A phenylalanine on a loop presents its aromatic ring to the binder at this site on adenylate cyclase from Ignavibacteriota. The binder is a 91-residue miniprotein that meets the target mainly through two helices. All structures and effects on binding described here are computed predictions, not laboratory measurements.

Target sequence: MEIERKYLIKDIPFEPDSYDKKEIIQCYLNPVQKGIERRVRKKGEKFYYTEKSFGDLIREEKEHEISKEEFENLLSEKINNPIYKTRYIIPFNNYTIELDIYQKQLSGLITADVEFNSLEESNQFNPPHWFGKEITYEKKYKNFILASLDKYSADY

Starting binder: GKETYFILKKKNKKGKTKYFIVNSKGEVIYASDSPDVPENAEPEDVVSLDELKMMLFIVLKENGVSSNEAVEIILKALDKLEKLIKKVLNQ

The predicted pose of the binder on its target:
């Protein structure tokens, strides 16, 4: 069970390049089967194709590695814009922060995700002072909606 | 033509699953503790909220709506549906 909380970040009070990072490009693809979400993703130097069932309870996911050529060919099936971001992995106390700095049309958007082992752990979490507004449940910050924006602005 | 219905599956505060049948206009026409659907609904007509926003985006773009306007329409539709679902669950 994934329990995550997400925050907007206004200012990063440290140099993120001192932490492990991966360049990510991800893109939603036109459906070919009802109930199945299709995506392609570049993570560092590797490329992946993912099929994921839609649903509220259990979302089954099948993923396999693809070539760069296959990734580029599948981009022709895009629904909306690819998302470009750099993800930094930042240790924080007993937690791991995934800091995403978005790029291209989403430039100016910075988010932090924290995953928890339980609802109790999540409820007890005190975000560091540099975390901004919690956006965990805000529909406009979900990946599909972000991918549908032609341009992000700070007053979004 | 056939009428498309969407079945929304949502847990209430007590963890009990509720089922909502929503018509193509976004109106909740049925709510149940059971996954039973209206007599004329087909299994392929059942769509999650995540799939609904994807289908809406595709259709809006095919009809010449800009990406920004499509996002606004989708977010407003999802807010309306969420409010209706909360109303039904709190009754």
């Amino acid at each position: 069970m994934e329990i995550e909380r997400k925050y907007l970040i206004k200012d990063i009070p440290f140099e993120p390049d001192s932490y492990d990072k991966k360049e990510i490009i991800q893109c939603y693809l036109n459906p070919v089967q009802k109930g199945i979400e299709r995506r392609v993703r570049k993570k560092g130097e590797k490329f992946y194709y993912t099929e994921k069932s839609f649903g509220d309870l259990i979302r089954e996911e099948k993923e396999h590695e693809i070539s760069k050529e296959e990734f580029e060919n599948l981009l022709s099936e895009k629904i909306n814009n690819p998302i470009y971001k750099t993800r930094y992995i930042i240790p924080f106390n007993n937690y791991t922060i995934e800091l995403d700095i978005y790029q291209k049309q989403l430039s100016g958007l910075i988010t932090a995700d924290v995953e928890f082992n339980s609802l109790e752990e999540s409820n007890q979490f005190n975000p560091p002072h540099w975390f901004g507004k919690e956006i965990t449940y805000e529909k406009k910050y979900k990946n599909f909606i972000l991918a549908s924006l032609d341009k992000y602005s700070a007053d979004y | 033509g056939k009428e498309t219905y969407f079945i929304l599956k949502k847990k209430n505060k007590k963890g009990k699953t509720k089922y909502f049948i929503v018509n193509s206009k976004g109106e909740v026409i049925y709510a149940s503790d059971s996954p039973d659907v209206p007599e004329n609904a087909e299994p392929e007509d059942v769509v999650s909220l995540d799939e609904l926003k994807m289908m809406l985006f595709i259709v809006l773009k095919e009809n010449g709506v800009s990406s920004n306007e499509a996002v606004e329409i989708i977010l407003k539709a999802l807010d309306k549906l969420e409010k209706l679902i909360k109303k039904v669950l709190n009754q």

In the starting model, our first baseline, helix 1 covers that ring, target Phe54, along with target Pro31, Ile79 and Phe144. Helix 2 runs past target Leu149, Ile145 and Lys139. Residues belong to the binder unless labelled as the target's.

## Mutant 1: positions 45, 51, 57, 67

Glu51→Gln and Phe57→Ile change residues resting on target Phe54 and Phe144, respectively, while Asp45→Glu and Ser67→Asp alter glancing contacts. The predicted loss is large, and the binder has no reliable placement. Removing the broadly packed Phe57 ring may contribute.

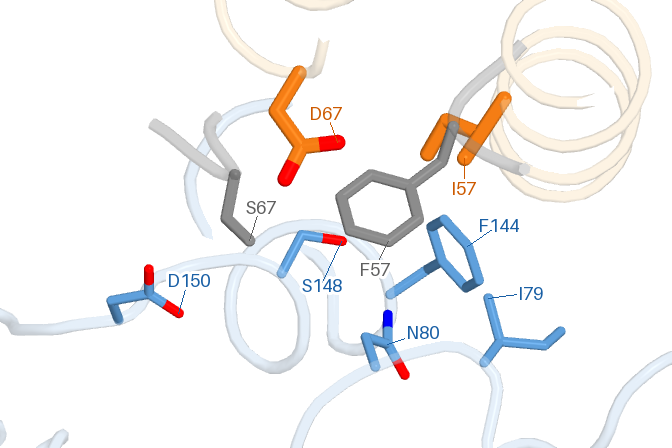
Phe57→Ile and Ser67→Asp on the baseline pose near target Phe144 and Asp150, with old side chains gray, new ones orange and target residues blue. These views use one predicted model apiece and draw its polar contacts as dashes; the discussion ignores those that don't recur across predictions.

## Mutant 2: positions 46, 51, 78

Val46→Gln, Glu51→Phe and Leu78→Trp replace residues that meet target Lys34, Gly35 and Lys139, respectively. Predicted affinity is far lower, with no convincing complex. One possible cause is that phenylalanine cannot reproduce Glu51's hydrogen bond to the target backbone.

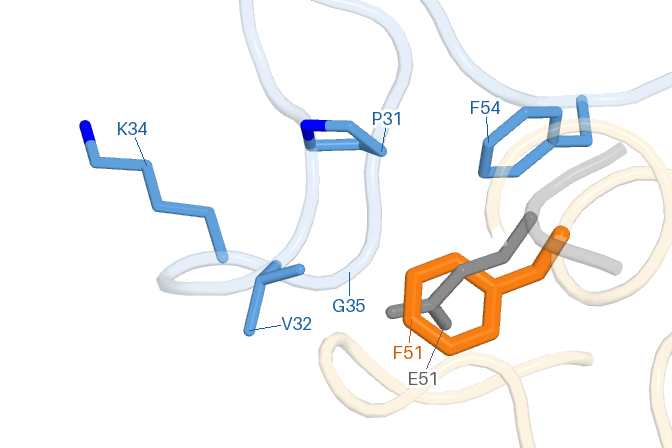
Glu51→Phe beside target Pro31, Gly35 and Phe54.

## Mutant 3: positions 46, 57, 79, 82

Asp79→Ser and Glu82→Met replace acids paired with target Lys139, Phe57→Met changes the ring against target Phe144, and Val46→Gly affects a residue whose backbone bonds to target Lys34. The set is predicted to impair binding severely. The pose becomes uncertain, so lost charge, lost packing and added flexibility all remain candidates.

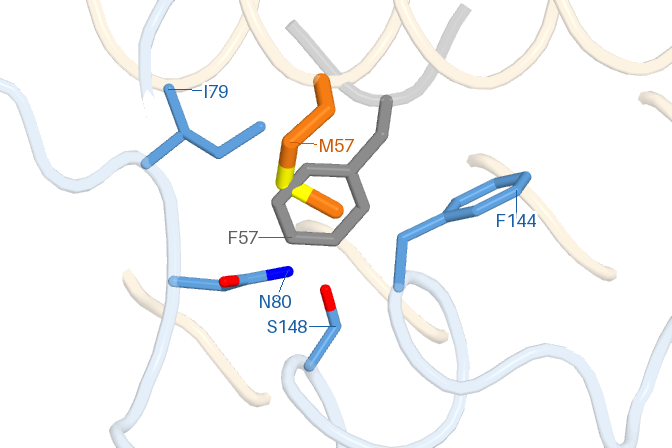
Phe57→Met among target Ile79, Asn80, Phe144 and Ser148.

## Mutant 4: positions 51, 67, 79

Glu51→Met and Asp79→Trp replace the polar partners of target Gly35 and Lys139, alongside Ser67→Thr at the rim. A large predicted loss follows. No dependable pose emerges, perhaps because neither hydrophobic replacement can supply the old polar interaction.

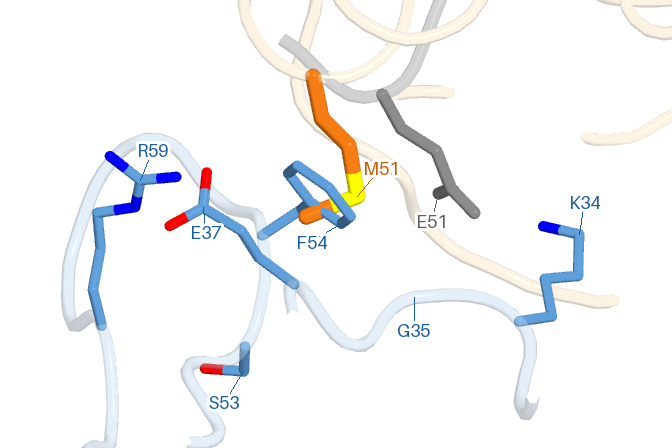
Glu51→Met overlaid on the baseline pose near target Gly35, Phe54 and Arg59.

## Mutant 5: positions 50, 67, 75

Asp50→Leu replaces the salt-bridge partner of target Arg59. Ser67→Tyr enlarges a rim residue, and Leu75→Trp enlarges one lying against target Lys139, Lys140 and Ile145. This mutant is predicted to bind much worse and cannot be placed confidently. Crowding or the missing charge could be responsible.

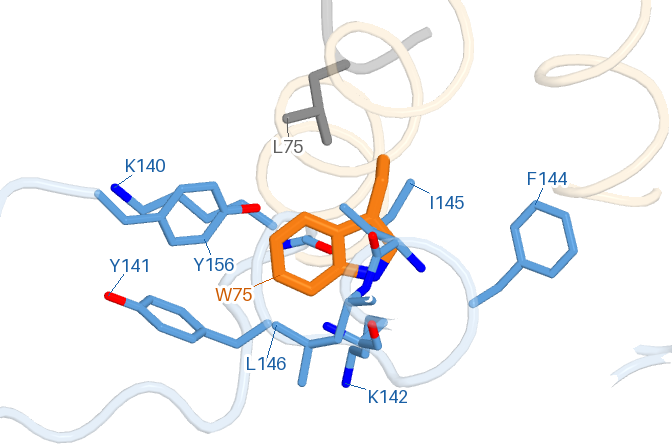
Leu75→Trp overlaid on the baseline pose near target Lys139, Lys140 and Ile145.

## Mutant 6: positions 45, 54

Asp45→Phe changes a residue grazing target Lys34, and Met54→Gln changes one nestled among target Pro31, Phe54, Ile79 and Phe144. The predicted gain is large, and both mutations enter the baseline.

Gln54 stays against the two target phenylalanines and adds a hydrogen bond to target Glu37, whereas Phe45 remains marginal. Glutamine offers roughly methionine's reach with a polar tip, which plausibly suits a hydrophobic patch bordered by an acid. Neither mutation is tested alone, however.

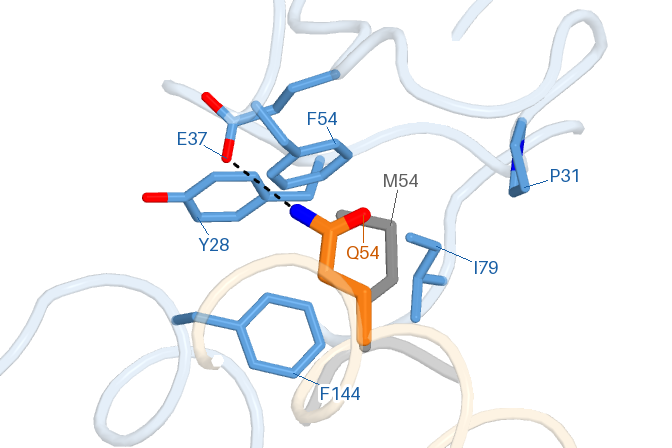
Met54→Gln among target Glu37, Phe54, Ile79 and Phe144.

## Mutant 7: positions 53, 57, 82

Lys53→Ile and Phe57→Thr change neighbours of target Phe144, while Glu82→Lys reverses a charge paired with target Lys139. Predicted affinity is much lower. Thr57 keeps only target Phe144 from the ring's former partners, and both the position 82 salt bridge and Gln54's hydrogen bond disappear. These losses probably add up.

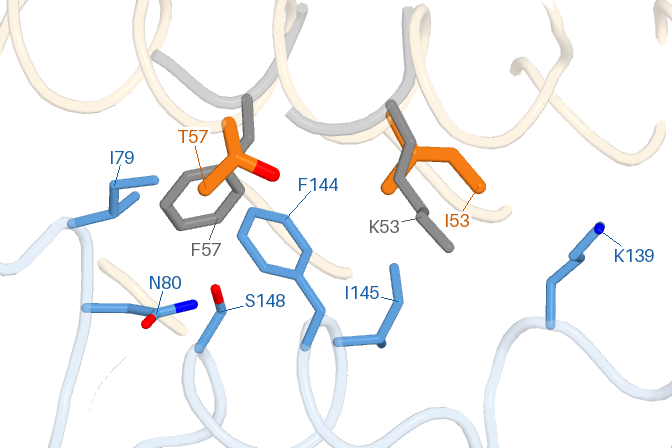
Phe57→Thr and Lys53→Ile near target Ile79, Lys139 and Phe144.

## Mutant 8: positions 44, 47, 49

Glu44→Ile replaces an acid paired with target Lys34, Val47→Lys a residue brushing target Phe54 and Asp56, and Leu49→Glu one without a steady partner. Together they are predicted to improve binding, and all are carried forward.

Ile44 makes no lasting contact, but Lys47 now lies against target Phe54 and Ser48 against target Gly55. Closer packing between the loops, using lysine's long aliphatic stem, may outweigh the lost salt bridge.

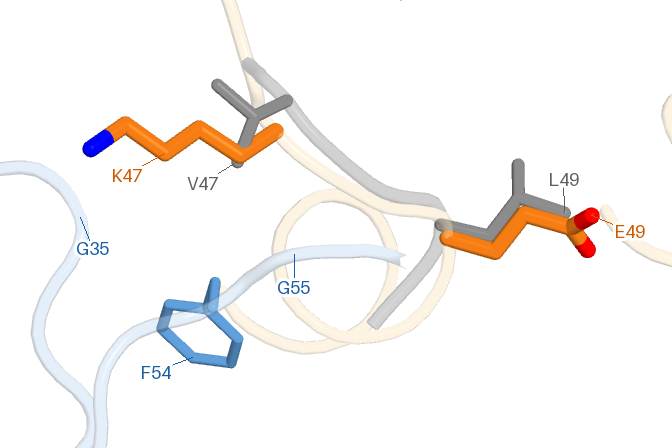
Val47→Lys and Leu49→Glu with target Gly35, Phe54 and Gly55.

## Mutant 9: positions 50, 68, 82

Asp50→Asn and Glu82→Met neutralize the partners of target Arg59 and Lys139, and Asn68→Arg changes a light contact with target Asp150. The result is a large predicted loss without a trustworthy pose. The missing salt bridges are a reasonable suspect, since asparagine preserves aspartate's shape but not its charge.

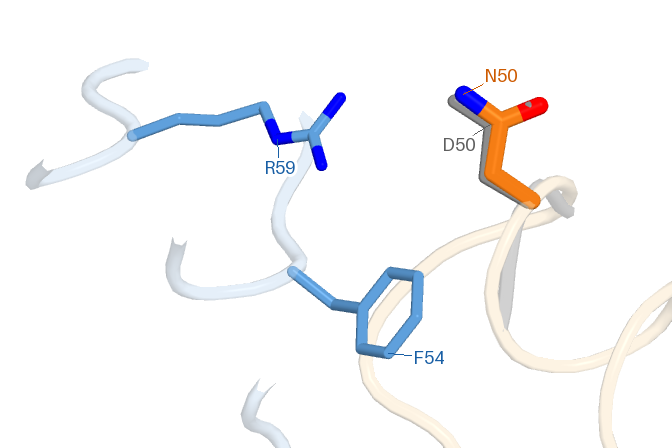
Asp50→Asn overlaid on the baseline pose beside target Phe54 and Arg59.

## Mutant 10: positions 45, 75

Phe45→Met alters a marginal contact with target Lys34, and Leu75→Arg replaces the leucine against target Lys139, Lys140 and Ile145. The pair is predicted to bind far worse. No clear pose results, though a positive charge beside these lysines would plausibly be repelled.

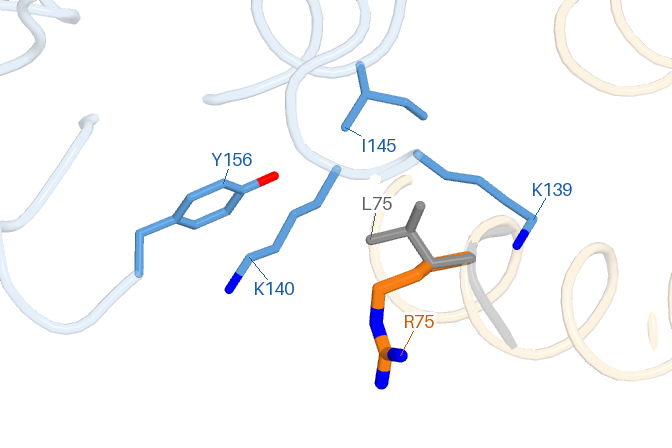
Leu75→Arg overlaid on the baseline pose near target Lys139, Lys140 and Ile145.

## Mutant 11: positions 53, 61, 67, 82

Lys53→Ala trims a side chain on target Phe144 and Ile145, and Glu82→Asp shortens a partner of target Lys139. Ser67→Gly changes a residue skimming target Ser148 and Asp150, and Lys61→Arg one with no stable contact. Predicted affinity is higher, and this becomes the baseline.

The backbones of Gly67 and Asn68 now hydrogen-bond to target Asp150. Asp82 keeps its salt bridge, Glu49 gains one to target Lys139, and Asp50 gains one to target Lys142. Glycine may permit a closer approach, and removing Lys53 may free nearby acids, but the contributions cannot be separated.

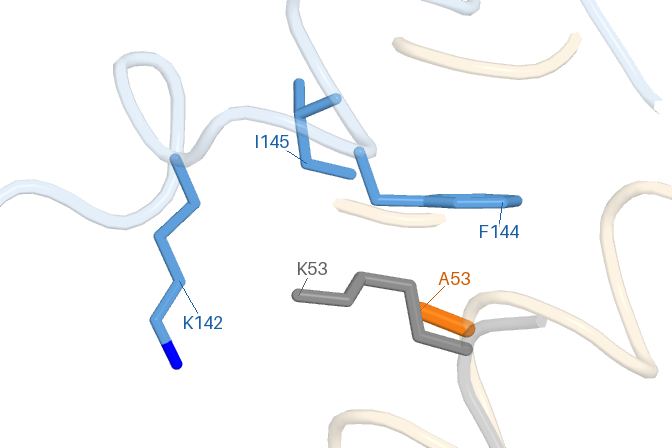
Lys53→Ala beside target Lys142, Phe144 and Ile145.

## Mutant 12: positions 47, 54, 71

Lys47→Asp and Gln54→Val change residues on target Phe54, while Val71→Lys changes one against target Ile145, Ser148 and Leu149. The predicted loss is large. Asp47 switches to target Lys34, Val54 no longer reaches target Ile79, and Ser48 leaves target Gly55. Lys71 keeps its neighbours, but its charge probably suits that largely hydrophobic patch poorly.

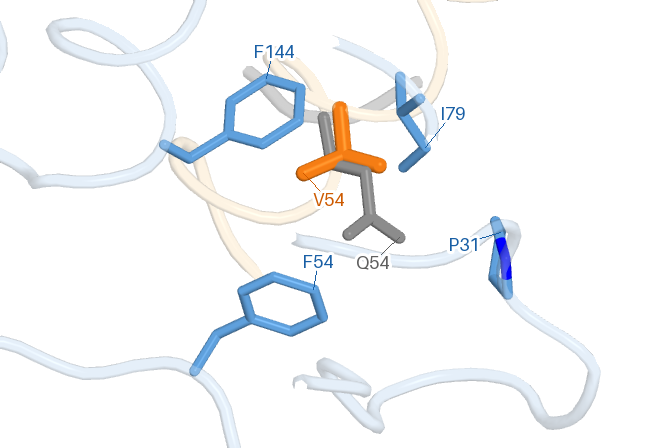
Gln54→Val among target Pro31, Phe54, Ile79 and Phe144.

## Mutant 13: positions 49, 51, 53, 58

Glu49→Lys and Glu51→Tyr replace the partners of target Lys139 and Gly35. Ala53→Gly alters a faint contact with target Phe144, and Ile58→Leu the packing against target Pro31 and Ile79. This is predicted to impair binding greatly. Lys49 finds no partner, and Tyr51 packs without the old hydrogen bond, suggesting that added bulk does not repay the lost polar contacts.

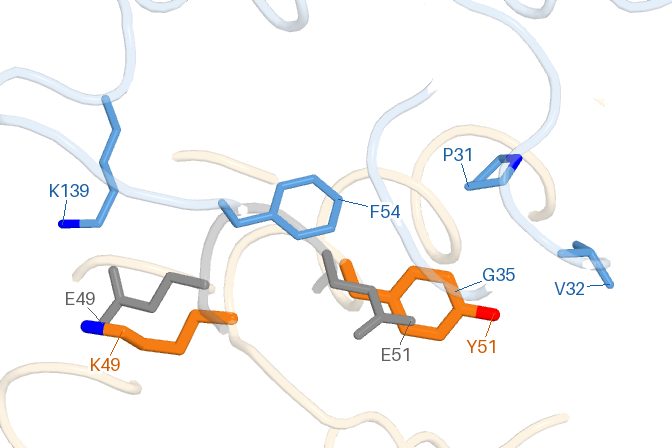
Glu51→Tyr and Glu49→Lys with target Gly35, Phe54 and Lys139.

## Mutant 14: positions 67, 68, 75

Gly67→His and Asn68→Ile change residues hydrogen-bonded to target Asp150, and Leu75→Ala shortens the leucine on target Ile145. Predicted affinity is far lower, with the placement unresolved. Helix 2 may lose both asparagine's side-chain hydrogen bonds and leucine's packing.

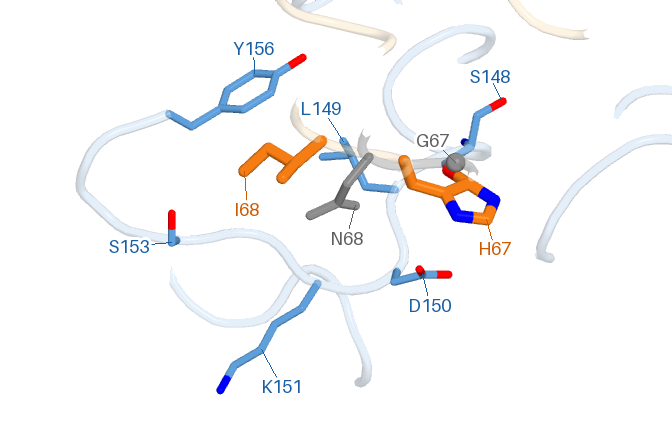
Asn68→Ile and Gly67→His near target Ser148, Asp150 and Lys151.

## Mutant 15: positions 51, 78, 82

Glu51→Thr shortens the residue reaching target Gly35 and Phe54, while Leu78→Glu and Asp82→Glu change neighbours of target Lys139. The mutant is predicted to bind much worse. Both new glutamates retain contact with that lysine, but Thr51 scarcely reaches its partners and Asp50 sits near target Glu37. Lost reach and like-charge repulsion may both contribute.

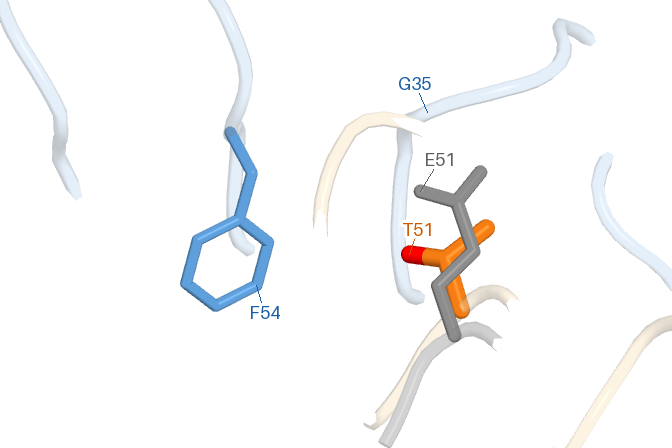
Glu51→Thr beside target Gly35 and Phe54.

## Mutant 16: positions 51, 67

Glu51→Tyr and Gly67→Lys replace residues hydrogen-bonded to target Gly35 and Asp150, respectively. A large predicted loss results. Lys67 forms a salt bridge with target Asp150 and Tyr51 lies along target Gly35 to Glu37, but both original hydrogen bonds go. Positions 50 and 51 also leave target Phe54, suggesting that the binder sits less snugly against that loop.

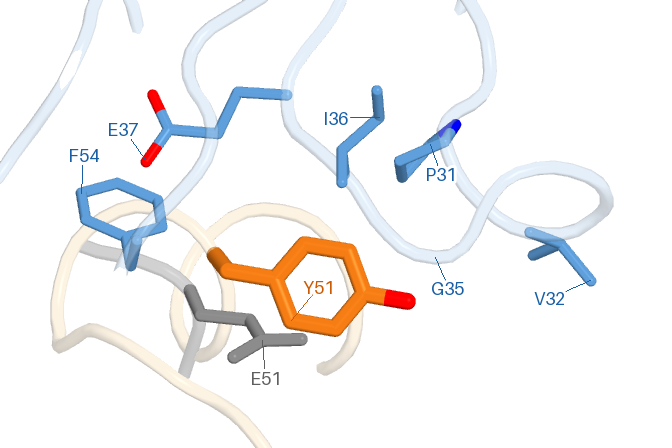
Glu51→Tyr near target Pro31, Gly35, Glu37 and Phe54.

## The resulting design

Mutant 11 is the best overall, combining its own mutations with those of mutants 6 and 8. It is predicted to bind far better than the starting design, through a confidently modelled interface.

Final binder: GKETYFILKKKNKKGKTKYFIVNSKGEVIYASDSPDVPENAEPIFVKSEDELAQMLFIVLRENGVSGNEAVEIILKALDKLDKLIKKVLNQ

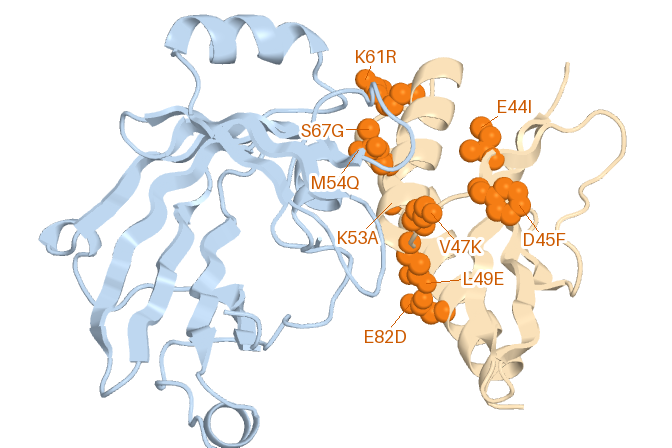
The final complex, with the target pale blue, the binder pale orange and side chains that differ from the start as orange spheres.

## What this target wants

Because mutations always come in groups, preferences at single positions are inferences. On helix 1, the predictions favor glutamate at 51 to reach the backbone of target Gly35, and an aromatic ring at 57 across target Ile79 and Phe144. They favor glutamine at 54 against the target's phenylalanines, although its hydrogen bond to target Glu37 is absent from the final model. In the preceding loop, a long side chain such as Lys47 can help cover target Phe54.

On helix 2, they favor Gly67 and Asn68 beside target Asp150, followed by moderately sized aliphatic residues at 71 and 75. Acids at 49, 50 and 82 complement target Arg59, Lys139 and Lys142.

The predictions argue against neutralizing or reversing those acids, replacing Glu51, shrinking Phe57, adding bulk at 67, or placing a positive charge at 71 or 75.